Q: How does a small protein grip a surface where exposed backbone and greasy side chains lie beside a helix rich in charges? That is the problem at this site on a META domain-containing protein from Hydrogenimonas.

The target sequence, possibly a single domain: MLKMFLAGCVAILYFTGCAQQPKPVQHVVETVHIEGKRWQLMSFGNHAMVVPQNAWMLLHNERYEGFAGCNGLGGSYEKDGKTIHFAMDPHTMLACPDIKGENEFRKRLLEVDAYDFEDGMLVLKRNGEKSLLFMEFEK

The starting minibinder: MKSPIEKLAEFVKEKYPDFDLEKVIEKLEELKEERVEEEFKELLEEAPEGAVPELMVAFRYNGKFVINYLNLETGEISEIIED

Here is the predicted structure of the unmutated complex.
């Protein structure tokens, strides 16, 4: 029976070969750009601490600016694929009653090493764990 | 007399000499007394009564979070170090 030899190439082509072509369904059809948008802080992902009220950040051209609840924050970031690292510029500030939440935001921003998108949220991660969760700020 | 900026920069450089803090120190030293004064005035316009004006620097060093505050009224430096 030589049918298997003649059908081998066709059989692979008709079902397995064609199915094993590049997977266009795995192409990311939608790429979310994190730059140019205002991101409102919603959660310290793995912690029950209340986030500072009206805390946000905006990333643009390797620089970021934001608000940590009472004081501003800002500095530089480096992004490569899904890896991201932040550095913070020195600045003037006031000692505010809600400073613990602000410092938690600063601490976590300096610790994160990656970002992702989950359920419409920007998720900054440290060692694979969610650390800072943001929603895009609607005007 | 050393300025608040010089005091804070010297403190950080002395305590963290072997870490690559050059960029942080450079940014701190780029601050000028006049800019600090202007930012302080703006902050005070909306500040709670009794708020203390500070100069702040924050960074990571050897896997720890470090933040230093210089009190602009007293010249004293305080530090928080966390894992």
């Amino acid at each position: 029976m030589l049918k298997m030899f003649l059908a081998g190439c066709v059989a692979i082509l008709y079902f397995t070969g064609c199915a094993q072509q590049p997977k266009p369904v795995q192409h990311v059809v939608e790429t979310v750009h994190i730059e140019g948008k205002r991101w409102q802080l919603m959660s310290f992902g793995n912690h029950a601490m209340v986030v500072p009220q009206n805390a946000w950040m905006l990333l643009h051209n390797e620089r970021y600016e934001g608000f940590a609840g009472c004081n501003g924050l800002g500095g530089s970031y480096e992004k490569d694929g899904k890896t991201i690292h932040f550095a913070m510029d020195p600045h003037t500030m006031l000692a505010c009653p809600d400073i613990k939440g602000e410092n938690e935001f600063r601490k976590r921003l300096l610790e994160v090493d990656a970002y992702d998108f989950e359920d419409g949220m920007l998720v900054l991660k440290r060692n694979g764990e969610k650390s800072l969760l943001f929603m895009e700020f609607e005007k | 007399m050393k300025s608040p900026i010089e005091k804070l920069a010297e403190f950080v450089k002395e305590k963290y000499p072997d870490f690559d803090l050059e960029k942080v120190i450079e940014k701190l030293e780029e601050l000028k007394e006049e800019r600090v004064e202007e930012e302080f005035k703006e902050l005070l316009e909306e500040a709670p009564e009794g708020a203390v004006p500070e100069l702040m620097v924050a960074f990571r060093y050897n896997g720890k979070f470090v933040i230093n505050y210089l009190n602009l009224e007293t010249g004293e430096i305080s530090e928080i170090i966390e894992d």

A: Replacing side chains lets us probe that. Every structure and outcome here is computed, with nothing measured at the bench. Each mutant is compared with the template, the best design so far.

Q: Does A47->L in the binder improve binding?

A: No, predicted binding gets worse. This loop residue rests against target L94 as either alanine or leucine. The larger side chain finds no new partner, so there may be little room for it.

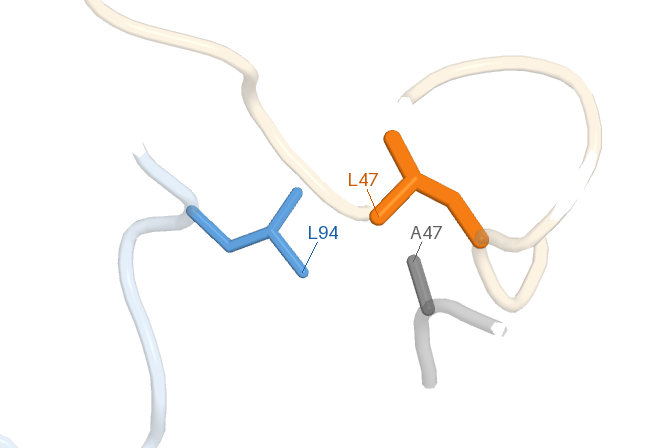
A47->L beside target L94, with the old side chain gray, the new one orange and target residues blue. Only one of the repeated predictions is pictured each time, with dashes for its possible hydrogen bonds; a bond that most other predictions lack is treated as absent in the text.

Q: Would you keep or drop the mutant with K27->Q, L31->G, L43->I and F59->M?

A: Drop it; predicted binding suffers greatly. In the template, K27 lies against target D89 and P90, and L43 against target T92, M93 and L94, while L31 and F59 only graze the target. The mutant cannot be placed reliably, and no single replacement can be blamed.

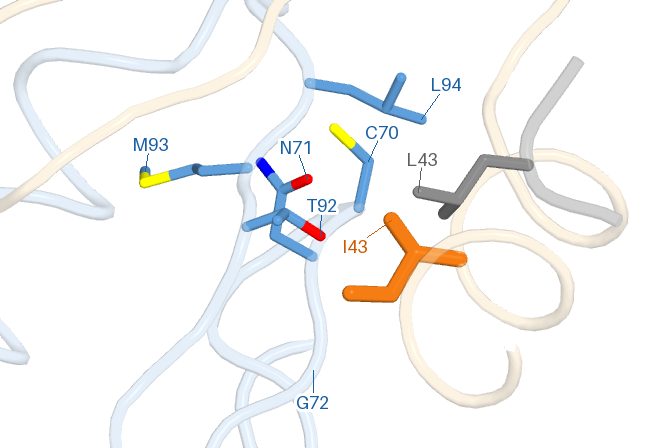
L43->I, with target residues including T92, M93 and L94.

Q: If we make E39->L and E54->Q, do we lose affinity?

A: Yes, predicted affinity falls. In binder helix 3, leucine still touches target T92 but cannot make glutamate's hydrogen bond to it. Position 54 keeps its backbone bond to target M93, so E39->L is the likelier cause, though it is not isolated.

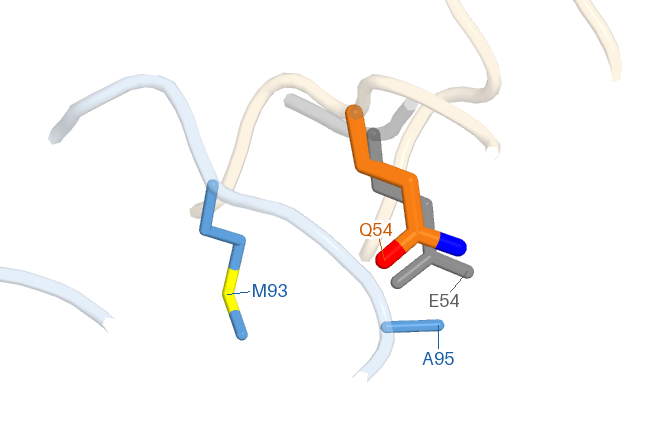
E54->Q beside target M93 and A95.

Q: Tighter or looser binding after L43->F?

A: Neither, really, in the prediction, so the template stays. Both side chains reach from helix 3 to target T92, M93 and L94. That patch seems to accept a ring without rewarding it.

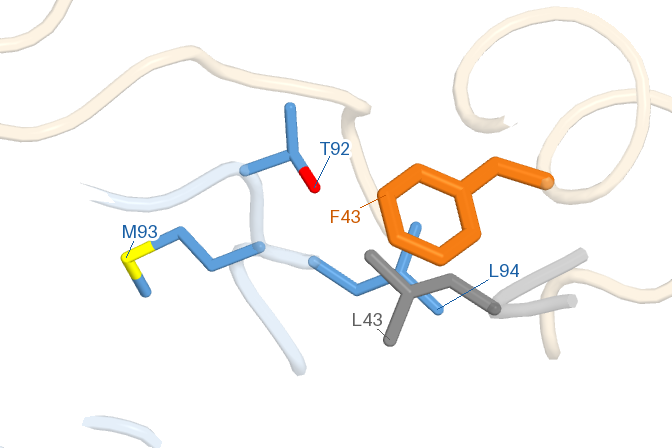
L43->F by target T92, M93 and L94, with the old binder overlaid on the new pose.

Q: How is binding affected by I67->M?

A: Positively, as modelled, and this becomes the template. Isoleucine in strand 2 only brushes target N103 and R106, whereas methionine settles against target M93 and N103, probably helped by its longer, flexible chain. Binder Y69 meanwhile loses its contact with target M93 and its hydrogen bond to N103.

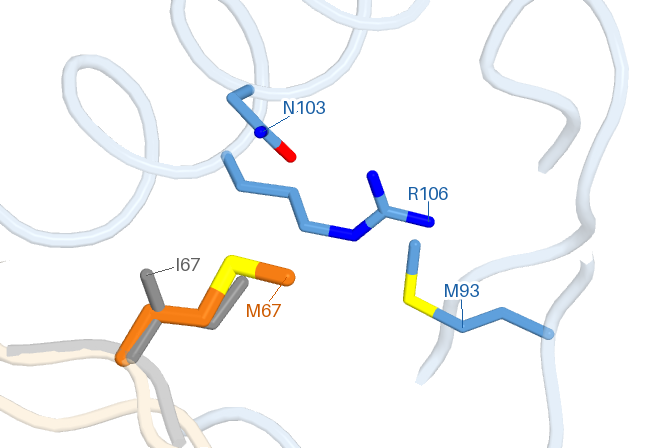
I67->M among target M93, N103 and R106.

Q: Does E30->D with M67->S improve binding?

A: No, predicted binding is far worse, with no dependable bound arrangement. E30 in helix 2 has no lasting target contact, while M67 lies against target M93 and N103. Short, polar serine plausibly leaves that space empty, although both replacements could contribute.

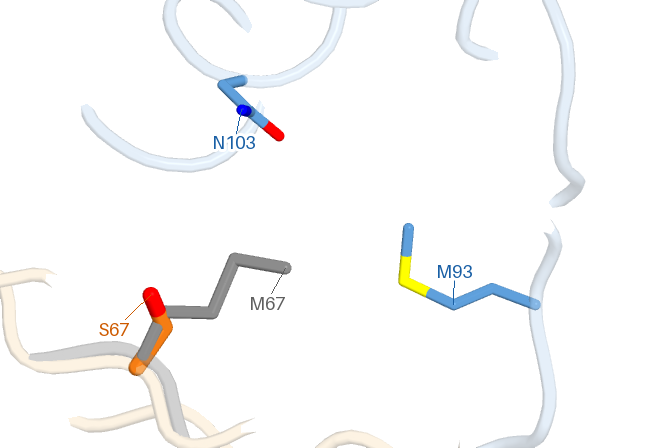
M67->S beside target M93 and N103.

Q: Would you keep A47->V or drop it?

A: Drop it; modelled binding suffers. Valine still meets target L94, just as alanine does. With leucine also worse, this loop position appears to prefer a small side chain.

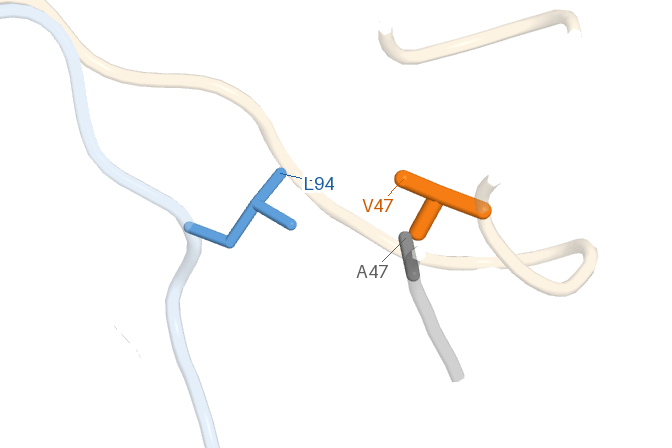
A47->V beside target L94.

Q: If we make K27->L, do we lose affinity?

A: Yes, predicted affinity falls sharply. Leucine in helix 2 keeps lysine's contacts with target D89 and P90 and removes a positive charge near target R63. Binder V36 and P48 even gain contacts with target T92 and C96, respectively. These changes do not explain the loss, though lysine's charge may suit the acidic target D89.

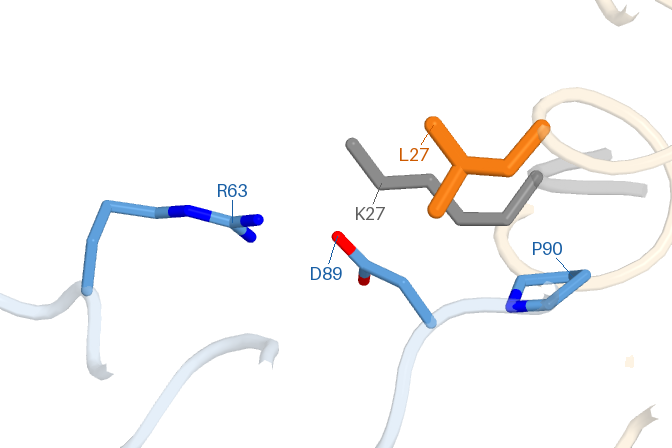
K27->L near target R63, D89 and P90.

Q: Tighter or looser after E46->Q and P53->I?

A: Tighter, by prediction, and both enter the template. Position 46 in helix 3 has no stable target contact, and position 53 in strand 1 only skims target M93 and L94, before and after. Nearby, binder V52 gains packing against target A95, while L43 loses target L94. Removing proline may let the strand adjust, but neither replacement is isolated.

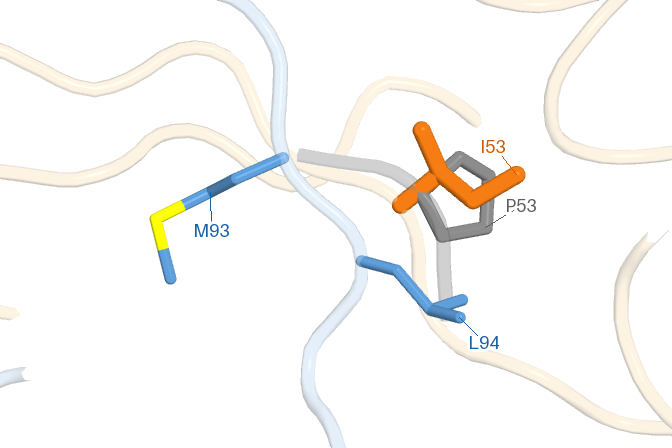
P53->I near target M93 and L94.

Q: How is binding affected by K23->S, A58->S, R60->Q and F65->V?

A: Negatively, in the prediction. Glutamine at 60 in strand 1 loses arginine's salt bridge to target E111 and most of its packing. Valine at 65 in strand 2 keeps target K107 and L110 but trades R106 for E111. Positions 23 and 58 make little contact either way.

Binder Y69 regains its earlier contacts, but M67 loses target M93, and E82 its salt bridge to target K107. A weaker hold on the target's helix is a plausible combined cause.

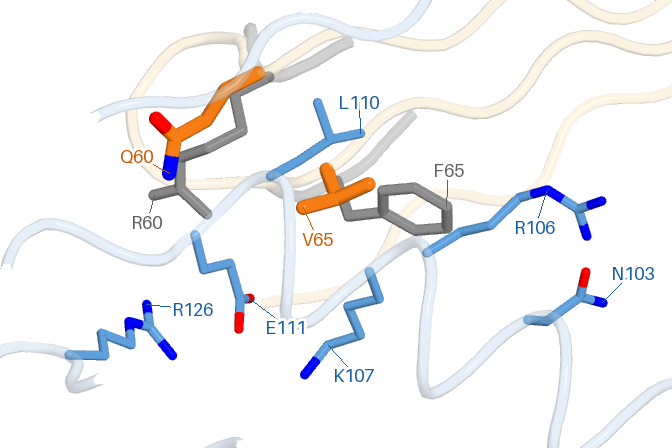
F65->V and R60->Q, with target residues including R106, K107, L110 and E111.

Q: Does E54->L with N71->D improve binding?

A: No, it is predicted to be roughly neutral, and the template stays. Leucine keeps the backbone hydrogen bond to target M93 and adds nonpolar contact with it, without evident net benefit. Position 71 in strand 2 has no persistent target partner either way.

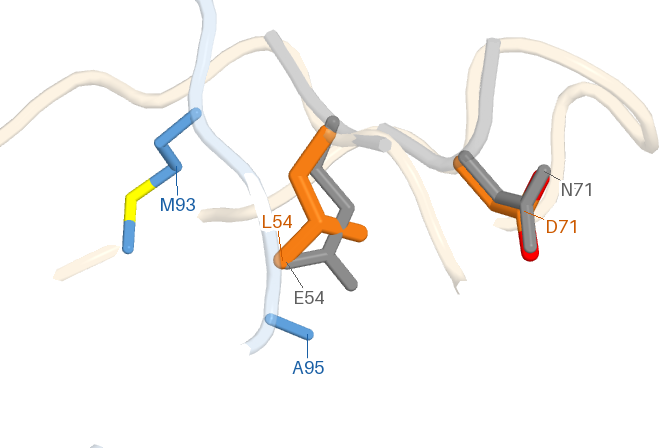
E54->L and N71->D, with target M93 and A95.

Q: Keep or drop the mutant with K27->I, L55->Y, F65->L and D83->Q?

A: Drop it; computed binding suffers badly, and no trustworthy complex emerges. All four positions meet the target in the template: K27 at target P90, L55 at target H91, F65 along the target's helix, and D83 through a backbone hydrogen bond to target K107. Losing K27 is a suspect, given K27->L, but the others may share the blame.

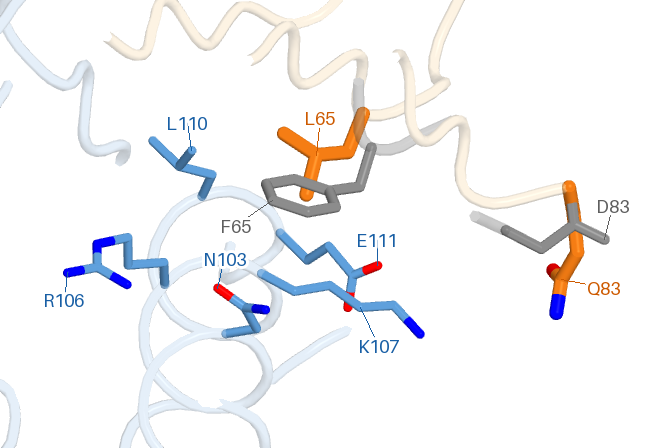
F65->L and D83->Q, with target residues including R106, K107 and L110.

Q: If we make D20->S, L21->M, E54->L and V57->T, do we lose affinity?

A: No, we are predicted to gain it, and all four join the template. Positions 20 and 21 in helix 2 stay out of steady contact. L54 again lies against target M93, and T57 touches target P90 less than valine does. Binder L31 now nestles against that proline, and M56 reaches target R106. Since E54->L is neutral alongside N71->D, the gain may depend on the other replacements or the combination.

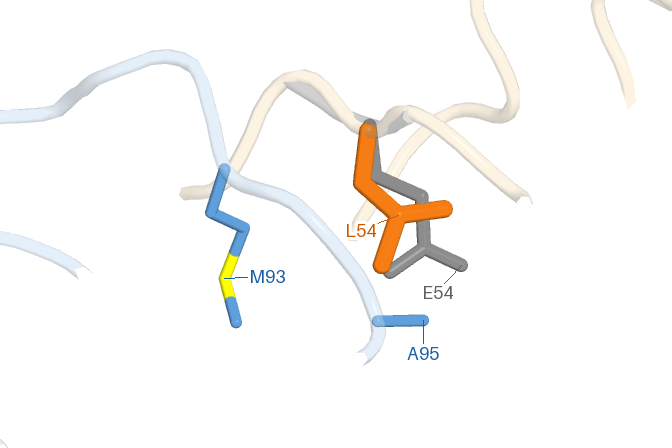
E54->L beside target M93 and A95.

Q: Tighter or looser after N71->D and D83->N?

A: Neither, really, as modelled, so the template is unchanged. Position 71 still lacks a regular partner. At the binder's tail, asparagine keeps the backbone hydrogen bond to target K107, which suggests that the acidic side chain is dispensable.

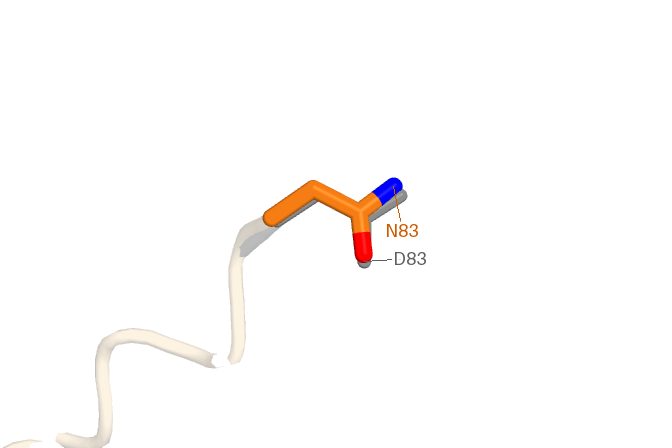
D83->N, with no target residue near enough to be drawn.

Q: How is binding affected by K27->E, A47->Q, I53->K and A58->R?

A: Very negatively, in the prediction, which leaves the binder's placement uncertain. The mutant reverses the charge at 27, enlarges the alanine beside target L94, and puts long, positive side chains into strand 1, where I53 and A58 lightly touch nonpolar target residues. Any of these could disturb the fit.

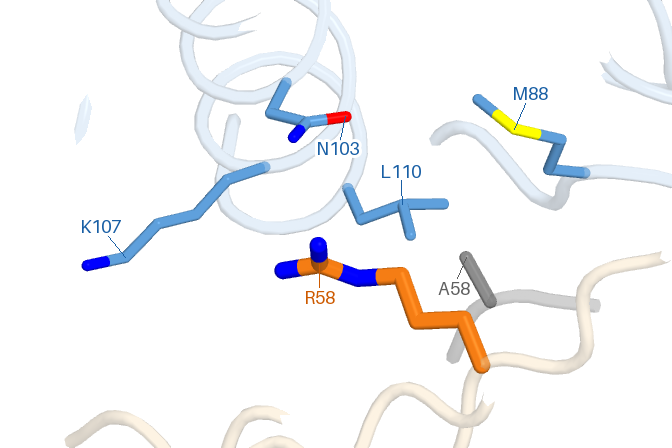
A58->R near target M88, N103, K107 and L110.

Q: Does I5->V with N71->D improve binding?

A: No, it is expected to be about neutral, and neither is carried forward. Position 5 in helix 1 and position 71 make no sustained target contact before or after, which fits the lack of effect.

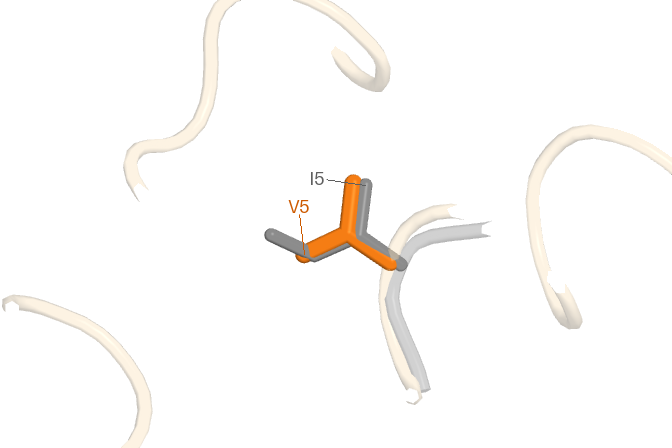
I5->V, with no target residue close enough to be shown.

Q: Which design is best overall?

A: The one carrying D20->S, L21->M, E46->Q, P53->I, E54->L, V57->T and I67->M. Its predicted binding is far better than the starting design's, and its interface is modelled with confidence.

Its sequence: MKSPIEKLAEFVKEKYPDFSMEKVIEKLEELKEERVEEEFKELLEQAPEGAVILLMTAFRYNGKFVMNYLNLETGEISEIIED

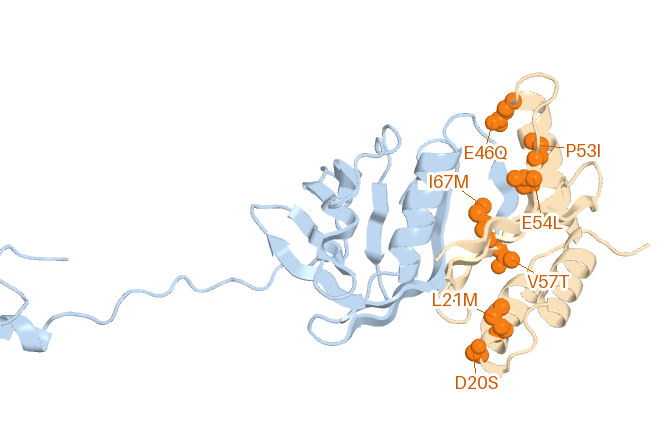
The final complex, with the target pale blue, the binder pale orange and side chains that differ from the start as orange spheres.

Q: What does this target want from a binder?

A: The predictions favor pairing with its exposed backbone: binder positions 52, 54 and 56 hydrogen-bond to target A95, M93 and H91. Nonpolar side chains surround that pairing, with binder L28 and L31 at target P90, leucine or phenylalanine at 43, and methionine at 67 reaching target M93 and N103. On the target's helix, the favored design has binder F65 for packing, and R60 and E82 for salt bridges to target E111 and K107.

The predictions also favor keeping lysine at 27, glutamate at 39 for its hydrogen bond to target T92, and a small alanine at 47. They argue against bulk at 47 and, less certainly because those replacements come in groups, against a short polar residue at 67 or new positive charges at 53 and 58.